Scientist: The target is a bacterial ChrR-like cupin domain-containing protein: MNAISVNVNDMKWSGASGYPTGTEEKVLSMGGGIAPRTTLLRLPPGWKMDSHSHRFTELHYVLEGQVESQGQKYPVGTFRVIPKGVDHGPFGSEAGAIVLVVWCSLAEEAD

The starting nanobody, numbered sequentially along its chain: QVQLQESGGGLVQAGGSLRLSCAASGSTLSNPDTGWYRQAPGKEREQVAGIYNKTSTLYADSVKGRFTISRDNDTVYLQMNSLKPEDTAVYYCAAVDPDPDHYGGWYDYWGQGTQVTVSS

Co-folded model of the target and the binder:
Amino acid sequence: MNAISVNVNDMKWSGASGYPTGTEEKVLSMGGGIAPRTTLLRLPPGWKMDSHSHRFTELHYVLEGQVESQGQKYPVGTFRVIPKGVDHGPFGSEAGAIVLVVWCSLAEEAD
Amino acid sequence: QVQLQESGGGLVQAGGSLRLSCAASGSTLSNPDTGWYRQAPGKEREQVAGIYNKTSTLYADSVKGRFTISRDNDTVYLQMNSLKPEDTAVYYCAAVDPDPDHYGGWYDYWGQGTQVTVSS
């Protein structure tokens, strides 16, 4: 089994489809194999995203800046488990942020 | 629903080349994030290459410099050069639904696979 290795400093930011305009990403793992989809998201200052739900639990780690939701602040170093199937948000990032996001493929009921 | 069809597999001698194609039908998806995966008998499926955001690419370490993923309209290609017996596997393409609920998840659509066999 072969490793997949990337260095984010060798990658370029690209527009992140399905996110609010101005959101960018670096895809570290596309998923679909033994590793989950994993990305860095760059949130521009003033970033906002409406409440939504996912079919996968997401792990978030704030690498730079801050994320805000429902009066809570999540600065650098914050790790969050965001459960599948539950509406969450809205989200914001007044100062902007970089967040590591991992989509977990834990056992689940029918989609 | 989207259907993916791989083609271009076959038998080739070590050092040879093959070009795989992944064509999508039955959908209005434009330039979906698309990946190539492979699975050898008794092994876990592994990612080989991916193309996302139209032109951004990534590769497994074992194929860097030998394989190239590219897109031409609705067809995604995997050019495989300098093939080795270890590259023998069934190769699958997969695509991501652009729906926001799916853009951070797993690939939603998979092809049936095409066999690549590299003889020593």

Every structure and binding effect discussed here is computed rather than measured.

What do Y103E and G104P do in CDR3? The binder's Tyr103 lies against target Gly18 and Tyr19, and its Gly104 backbone hydrogen-bonds to target Trp103.

Colleague: Predicted binding is about the same, so neither is kept. Glu103 reaches target His54 and the Arg55 backbone but sits near the like-charged Glu58, while Pro104 trades the hydrogen bond for packing. Gains and losses may cancel.

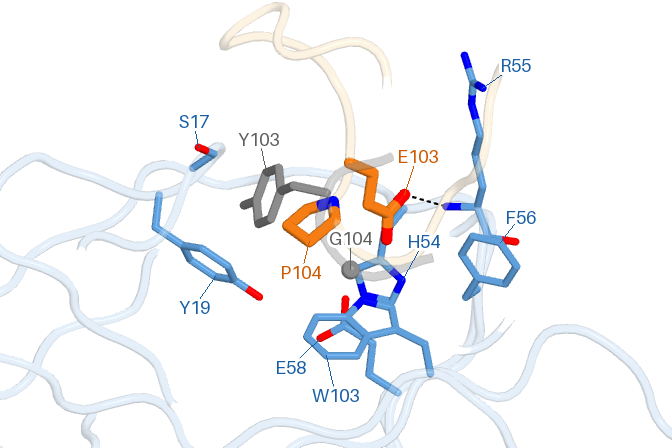
Y103E and G104P near target Tyr19, His54, Arg55 and Trp103, with old side chains gray, new ones orange and target residues blue. In every panel, a dashed line is a polar contact in that particular model; the text follows the consensus of the predictions, so the two can differ.

Scientist: And T34V with N53S? Thr34 in CDR1 grazes target Met30, while Asn53 in CDR2 touches target Ser14 and hydrogen-bonds to Gly15 and Glu25.

Colleague: This mutant is a better predicted binder and becomes the best design so far. Val34 still only grazes Met30, and Ser53 gives up the hydrogen bonds. Binder Pro100 gains target Tyr19, but the contacts don't really explain the improvement.

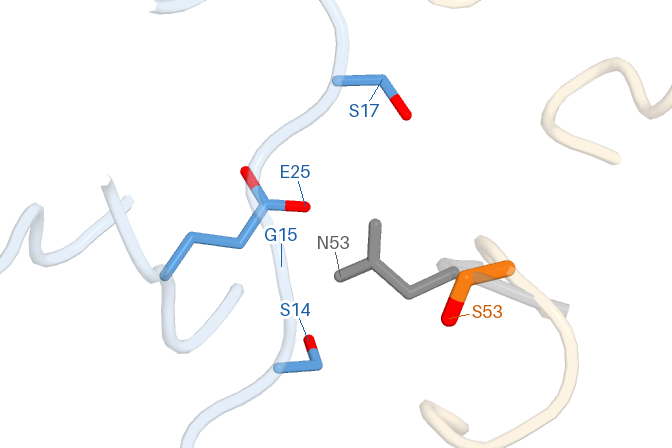
N53S beside target Ser14, Gly15 and Glu25.

Scientist: What about D33V and P100L? Asp33 forms a salt bridge with target Arg37. Pro100 rests on target Gly18 and Tyr19, its backbone bonded to Trp103.

Colleague: The modelled interaction gets weaker. Val33 touches target Met30 but cannot pair with arginine, and Leu100 holds no lasting contact. Either loss could be responsible.

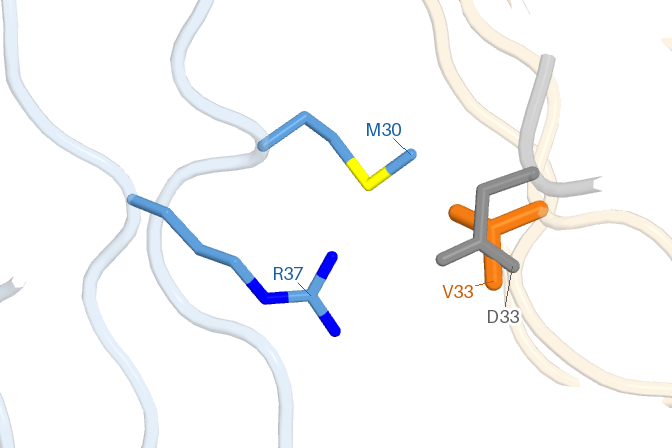
D33V with target Met30 and Arg37.

Scientist: Suppose that salt-bridging Asp33 takes D33L, together with G35L, where the glycine just brushes target Met30?

Colleague: That is a far poorer predicted binder, with no reliable placement on the target. Removing the charge while adding bulk at a glycine may disrupt this face, though there are no contacts to confirm it.

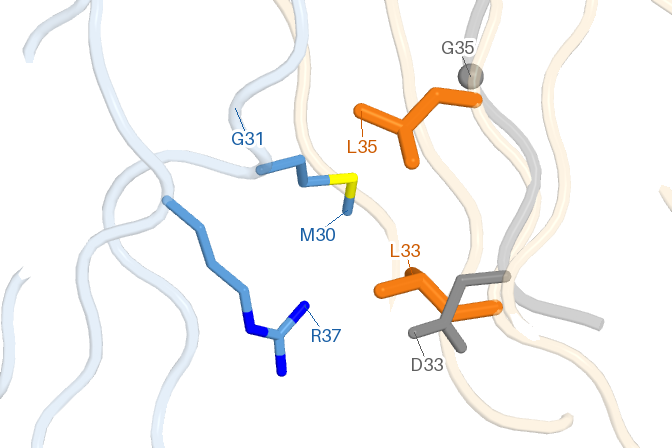
D33L and G35L with target Met30, Gly31 and Arg37.

Scientist: Next come Y103F and Y107N. Binder Tyr103 now lies against target Arg37 and Trp103, and Tyr107 has no consistent partner.

Colleague: The modelled interaction hardly changes, and the pair is dropped. Phe103 keeps the same neighbours and Asn107 stays free, suggesting that the hydroxyl at 103 matters little in this pose.

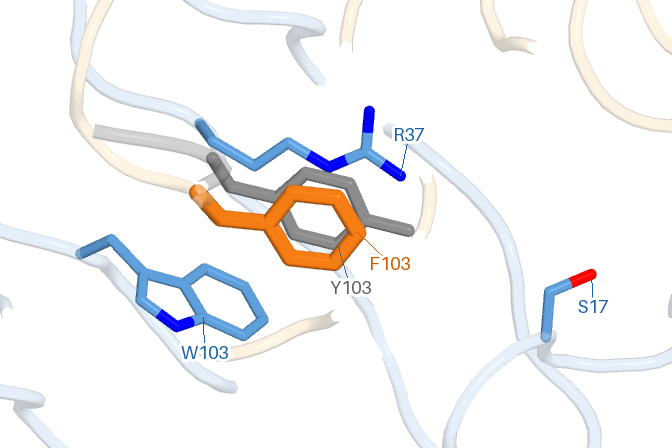
Y103F beside target Arg37 and Trp103.

Scientist: How do S56G and L58Y fare in CDR2? Ser56 hydrogen-bonds to target Ser14, and Leu58 nestles against target Ile4, Leu28, Ser29 and Met30.

Colleague: The modelled interaction gets much weaker, and no trustworthy pose emerges. Tyrosine may be too large for that mostly hydrophobic patch, although glycine also removes a hydrogen bond and could loosen the loop.

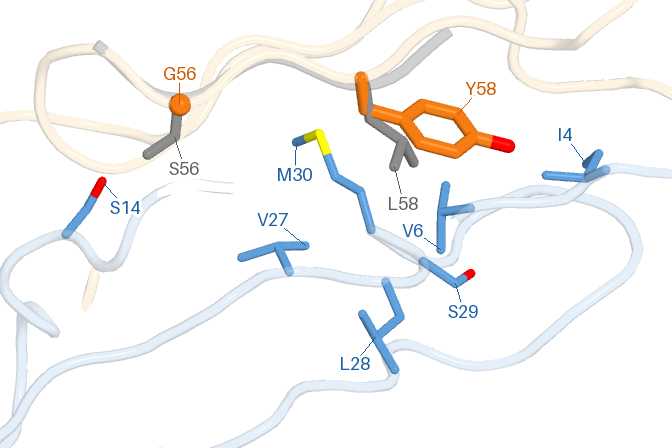
S56G and L58Y near target Ile4, Ser14, Leu28 and Met30.

Scientist: Then W106F and D108T, in CDR3? Trp106 covers target Met30, Gly31 and Gly32, bonding to the Met30 backbone. Asp108 has no stable contact.

Colleague: We get a better predicted binder, now the best design so far. The pose shifts: Phe106 settles against target Arg37, Phe56 and Trp103, and its backbone hydrogen-bonds to Arg55. Thr108 only skims target Asp111. An aromatic ring plausibly suits those aromatic and arginine neighbours, but removing the charge at 108 may also help.

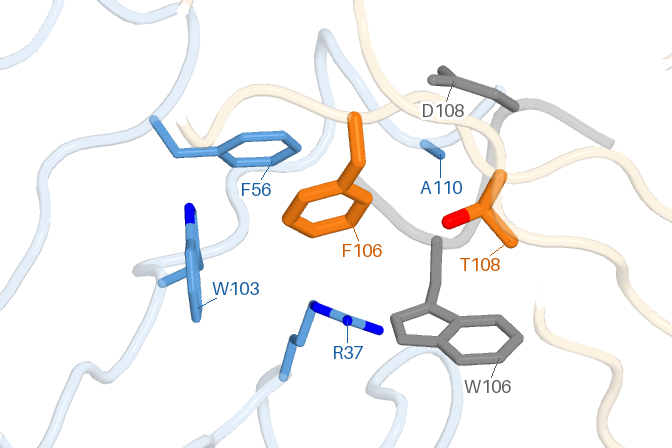
W106F and D108T near target Arg37, Phe56 and Trp103, with the old binder laid onto the new pose.

Scientist: From there, what about L29M and Y103T? Leu29 in CDR1 touches target Ser17, and binder Tyr103 now sits among target Tyr19, Pro20, Met49 and His52.

Colleague: It is a poorer predicted binder. Neither new residue keeps a steady contact, and binder Gly104 and Phe106 each lose a backbone hydrogen bond. Threonine is probably too short to fill the tyrosine's site, though Met29 may share the blame.

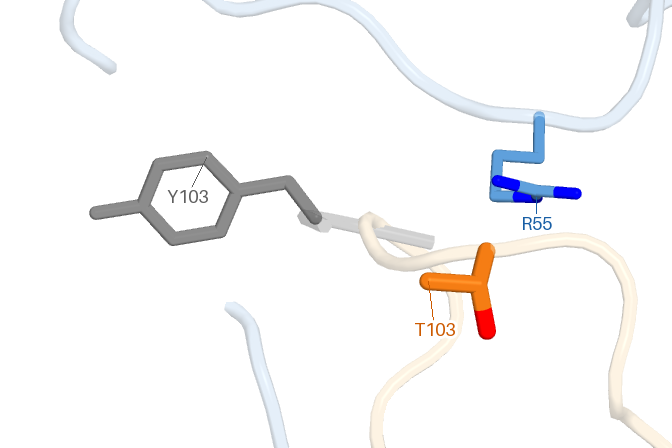
Y103T near target Arg55, with the old binder laid onto the new pose.

Scientist: And F106Y with T108L? Phe106 sits against target Arg37, Phe56 and Trp103 and bonds to Arg55, while Thr108 skims target Asp111.

Colleague: Predicted binding stays level, so neither carries forward. Tyr106 keeps the same packing without the Arg55 bond, and Leu108 brushes target Met30 through Gly32. The site seems to have room for a hydroxyl.

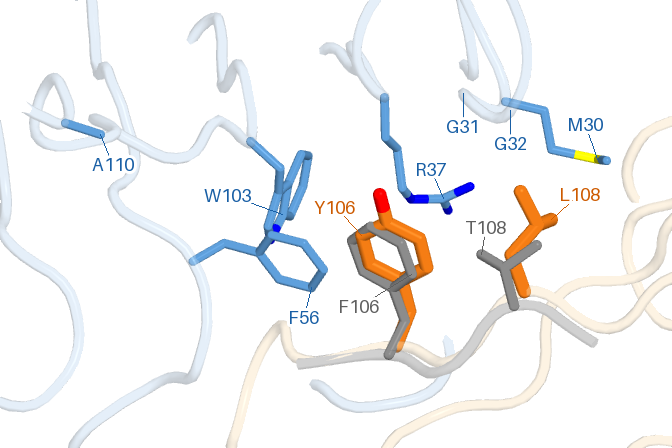
F106Y and T108L near target Met30, Arg37, Phe56 and Trp103.

Scientist: What happens with G104L and Y107F? The Gly104 backbone hydrogen-bonds to target Gly18 and Trp103, and Tyr107 leans on target Arg55.

Colleague: The modelled interaction weakens. Leu104 loses both bonds, both new residues merely graze Arg55, and binder Phe106 loses its bond there too. In this pose, glycine may allow a close backbone approach that leucine obstructs.

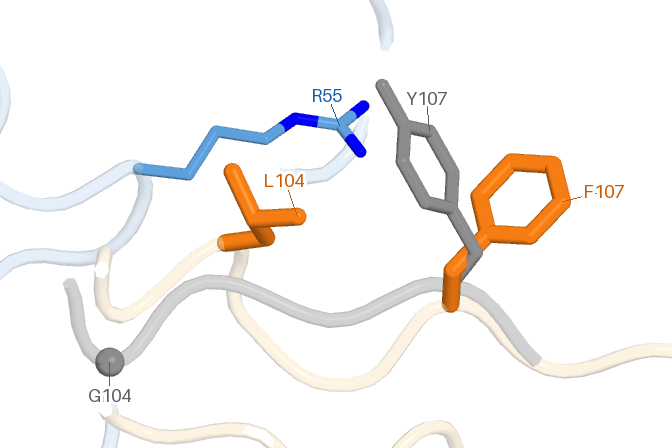
G104L and Y107F near target Arg55, with the old binder laid onto the new pose.

Scientist: How about Y103H and F106W? Binder Tyr103 contacts target Tyr19, Pro20, Met49 and His52, and Phe106 contacts target Arg37, Phe56 and Trp103.

Colleague: This mutant is a poorer predicted binder. Trp106 preserves the phenylalanine's contacts, whereas His103 keeps only His52 and adds a bond to the target's Ser53 backbone. That points, tentatively, to lost packing around the smaller, more polar ring at 103.

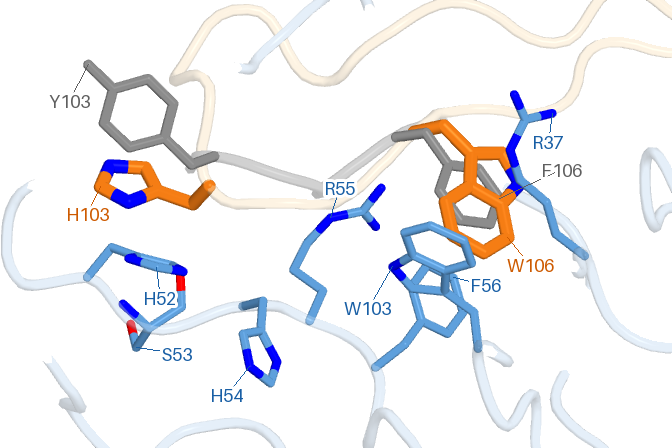
Y103H and F106W near target Arg37, His52, Ser53, Phe56 and Trp103.

Scientist: Take F106G and T108K, replacing the ring beside target Arg37, Phe56 and Trp103 and the threonine near target Asp111.

Colleague: The modelled interaction gets weaker, and the pose moves. Gly106 only brushes target Gly32, and Lys108 finds no regular partner. Emptying the aromatic site is the likeliest cost.

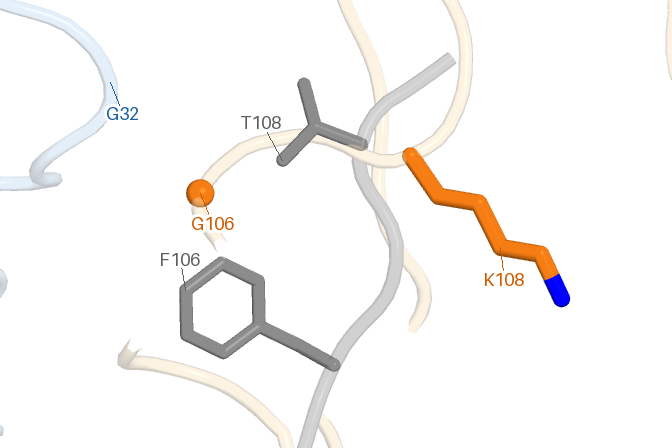
F106G and T108K near target Gly32, with the old binder laid onto the new pose.

Scientist: What of P98V and Y107R, both in CDR3? Pro98 touches target Ser17, and Tyr107 rests on target Arg55.

Colleague: They give a poorer predicted binder. Val98 still touches Ser17, but Arg107 makes no lasting contact. A positive charge is probably a poor substitute for a ring lying against arginine.

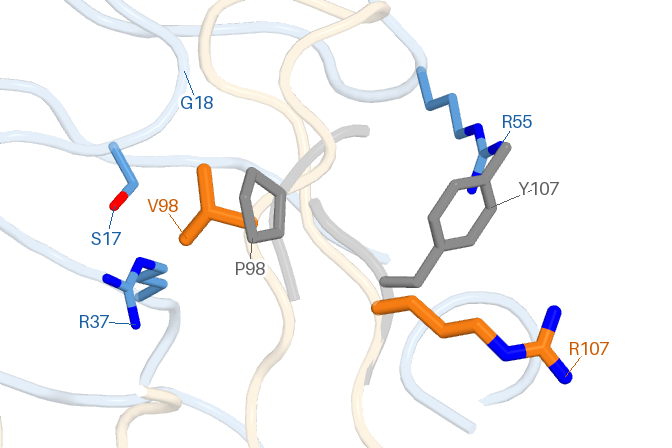
P98V and Y107R with target Ser17 and Arg55.

Scientist: And Y52R with Y103T? Tyr52 in CDR2 lies on target Met11 and Val27, and binder Tyr103 among target Tyr19, Pro20, Met49 and His52.

Colleague: The modelled interaction becomes far weaker. Arg52 bonds to target Ser14 and forms a salt bridge with Glu25, but leaves the hydrophobic patch and approaches the like-charged Arg37. Thr103 only skims target His52 through Arg55. The new polar contacts apparently cannot replace both tyrosines' packing.

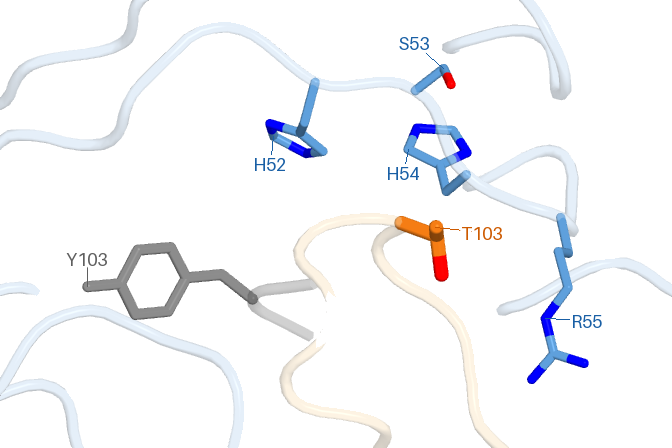
Y103T beside target His52 through Arg55, with the old binder laid onto the new pose.

Scientist: What do L58V and G105D do? Leu58 now only grazes target Ile4, Val27 and Leu28, and Gly105 in CDR3 has no steady partner.

Colleague: This is a far better predicted binder and takes over as the best design so far. Val58 fits against target Ile4 and Val6. Asp105 meets target His54 and Arg55, hydrogen-bonding to the latter's backbone, and binder Tyr37 and Tyr52 gain target Met30. A compact hydrophobe may seat CDR2 better while the acid suits a basic neighbourhood, but their shares can't be separated.

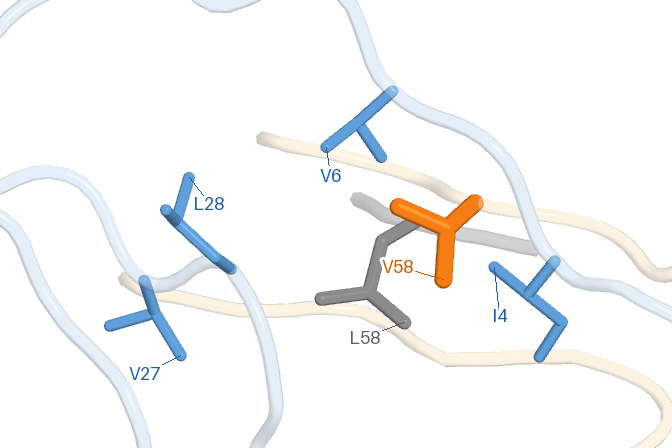
L58V among target Ile4, Val6, Val27 and Leu28.

Scientist: Then S56N and P100E? Ser56 makes glancing contact with target Met11, as Pro100 does with target Gly18.

Colleague: The modelled interaction is essentially unchanged, and neither stays. Asn56 touches Met11 and bonds to the target's Lys12 backbone, while Glu100 skims target Ser17 and Gly18. Both positions look peripheral in this pose.

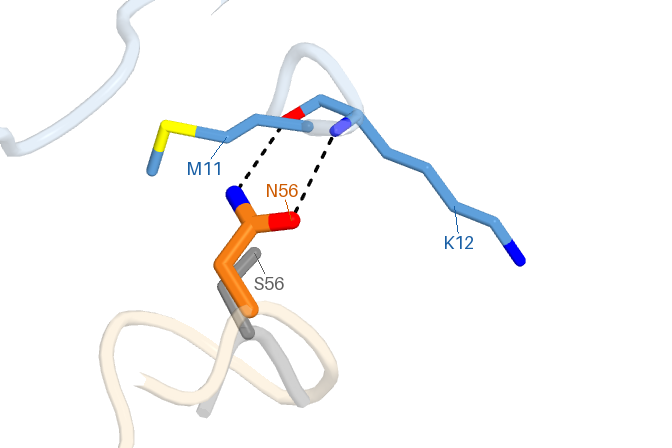
S56N with target Met11 and Lys12.

Scientist: How about K54G with P98V? Lys54 in CDR2 has no consistent contact, and Pro98 touches target Ser17.

Colleague: It is an equally good predicted binder, so the best design so far stands. Gly54 stays free and Val98 keeps Ser17. That tolerance suggests Y107R caused the earlier loss with P98V, although the background differs.

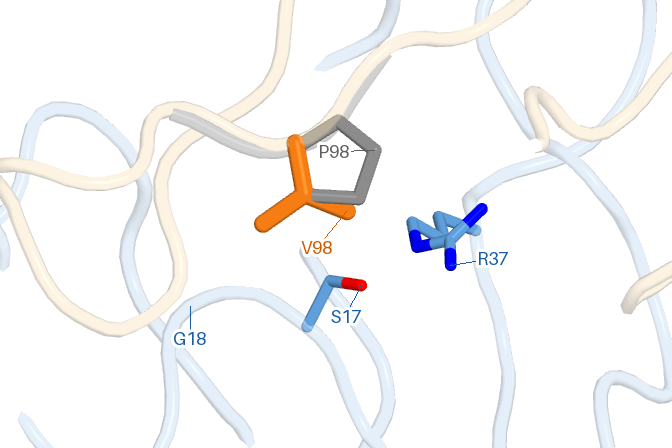
P98V near target Ser17, Gly18 and Arg37.

Scientist: And G104F with T108L? The Gly104 backbone bonds to target Trp103, and Thr108 now rests on target Gly32.

Colleague: The modelled interaction gets weaker. Phe104 keeps that bond and reaches target Tyr19, Met49, His52 and Glu58, but Leu108 only grazes Gly32, and binder Trp110 loses its hydrogen bond there. The added ring may compete for the site used by binder Tyr103, or the loosening at Gly32 may matter.

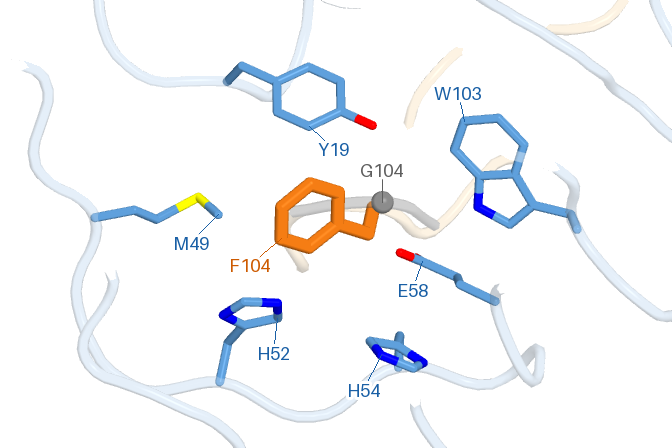
G104F among target Tyr19, Met49, His52, Glu58 and Trp103.

Scientist: What about Y52W and A94F? Tyr52 lies on target Val27 and Met30, and Ala94, at the base of CDR3, just reaches Met30.

Colleague: That mutant is a much poorer predicted binder. Trp52 contacts target Met11 and Val27, and Phe94 covers target Met30 through Gly32. However, binder Tyr37 and Val96 lose Met30, and Asp33 loses Val27. The larger rings probably crowd out existing packing.

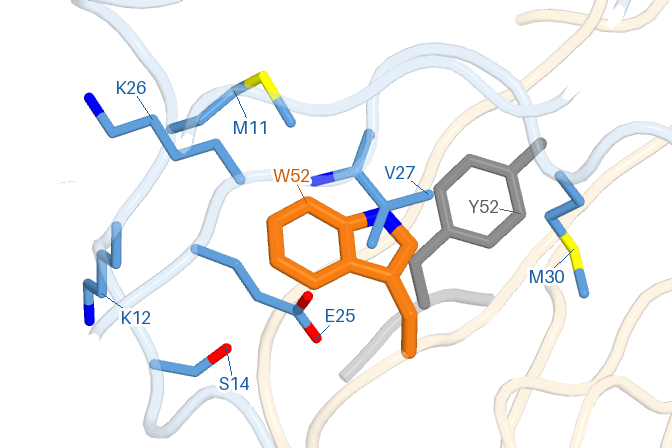
Y52W near target Met11, Val27 and Met30.

Scientist: Which design is best overall?

Colleague: The one carrying T34V, N53S, L58V, G105D, W106F and D108T. It is a far better predicted binder than the start, with a confidently modelled interface: QVQLQESGGGLVQAGGSLRLSCAASGSTLSNPDVGWYRQAPGKEREQVAGIYSKTSTVYADSVKGRFTISRDNDTVYLQMNSLKPEDTAVYYCAAVDPDPDHYGDFYTYWGQGTQVTVSS

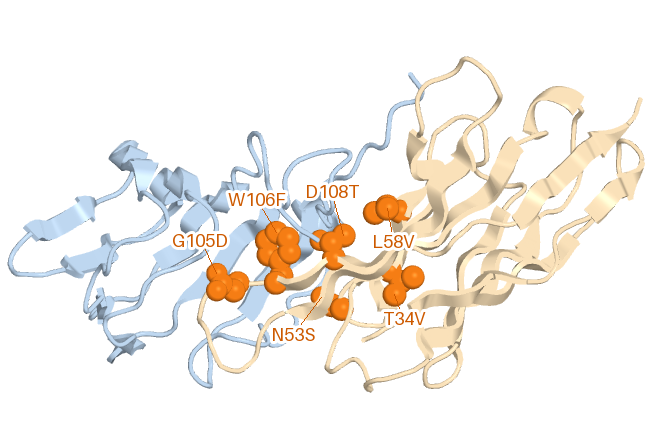
The final complex, target pale blue and binder pale orange, with side chains that differ from the start as orange spheres.

Scientist: So what does this target want from a binder?

Colleague: The predictions favor large aromatic side chains in two CDR3 sites: tyrosine at 103, against target Tyr19, Pro20, Met49 and His52, and phenylalanine or tyrosine at 106, against target Arg37, Phe56 and Trp103. Between them, they favor Gly104, its backbone bonded to target Trp103, and Asp105 beside target His54 and Arg55.

They also favor Asp33 paired with target Arg37, compact Val58 on target Ile4 and Val6, and Tyr52 on target Val27 and Met30. Framework Tyr37 helps cover Met30, while binder Asp61 and Ser62 hydrogen-bond to the target's N-terminus.

Since the changes came in pairs, individual blame is uncertain. Still, the predictions argue against removing the acid at 33, shrinking 103 or 106, placing arginine at 52 or 107, and adding bulk at 35, 52, 58, 94 or 104.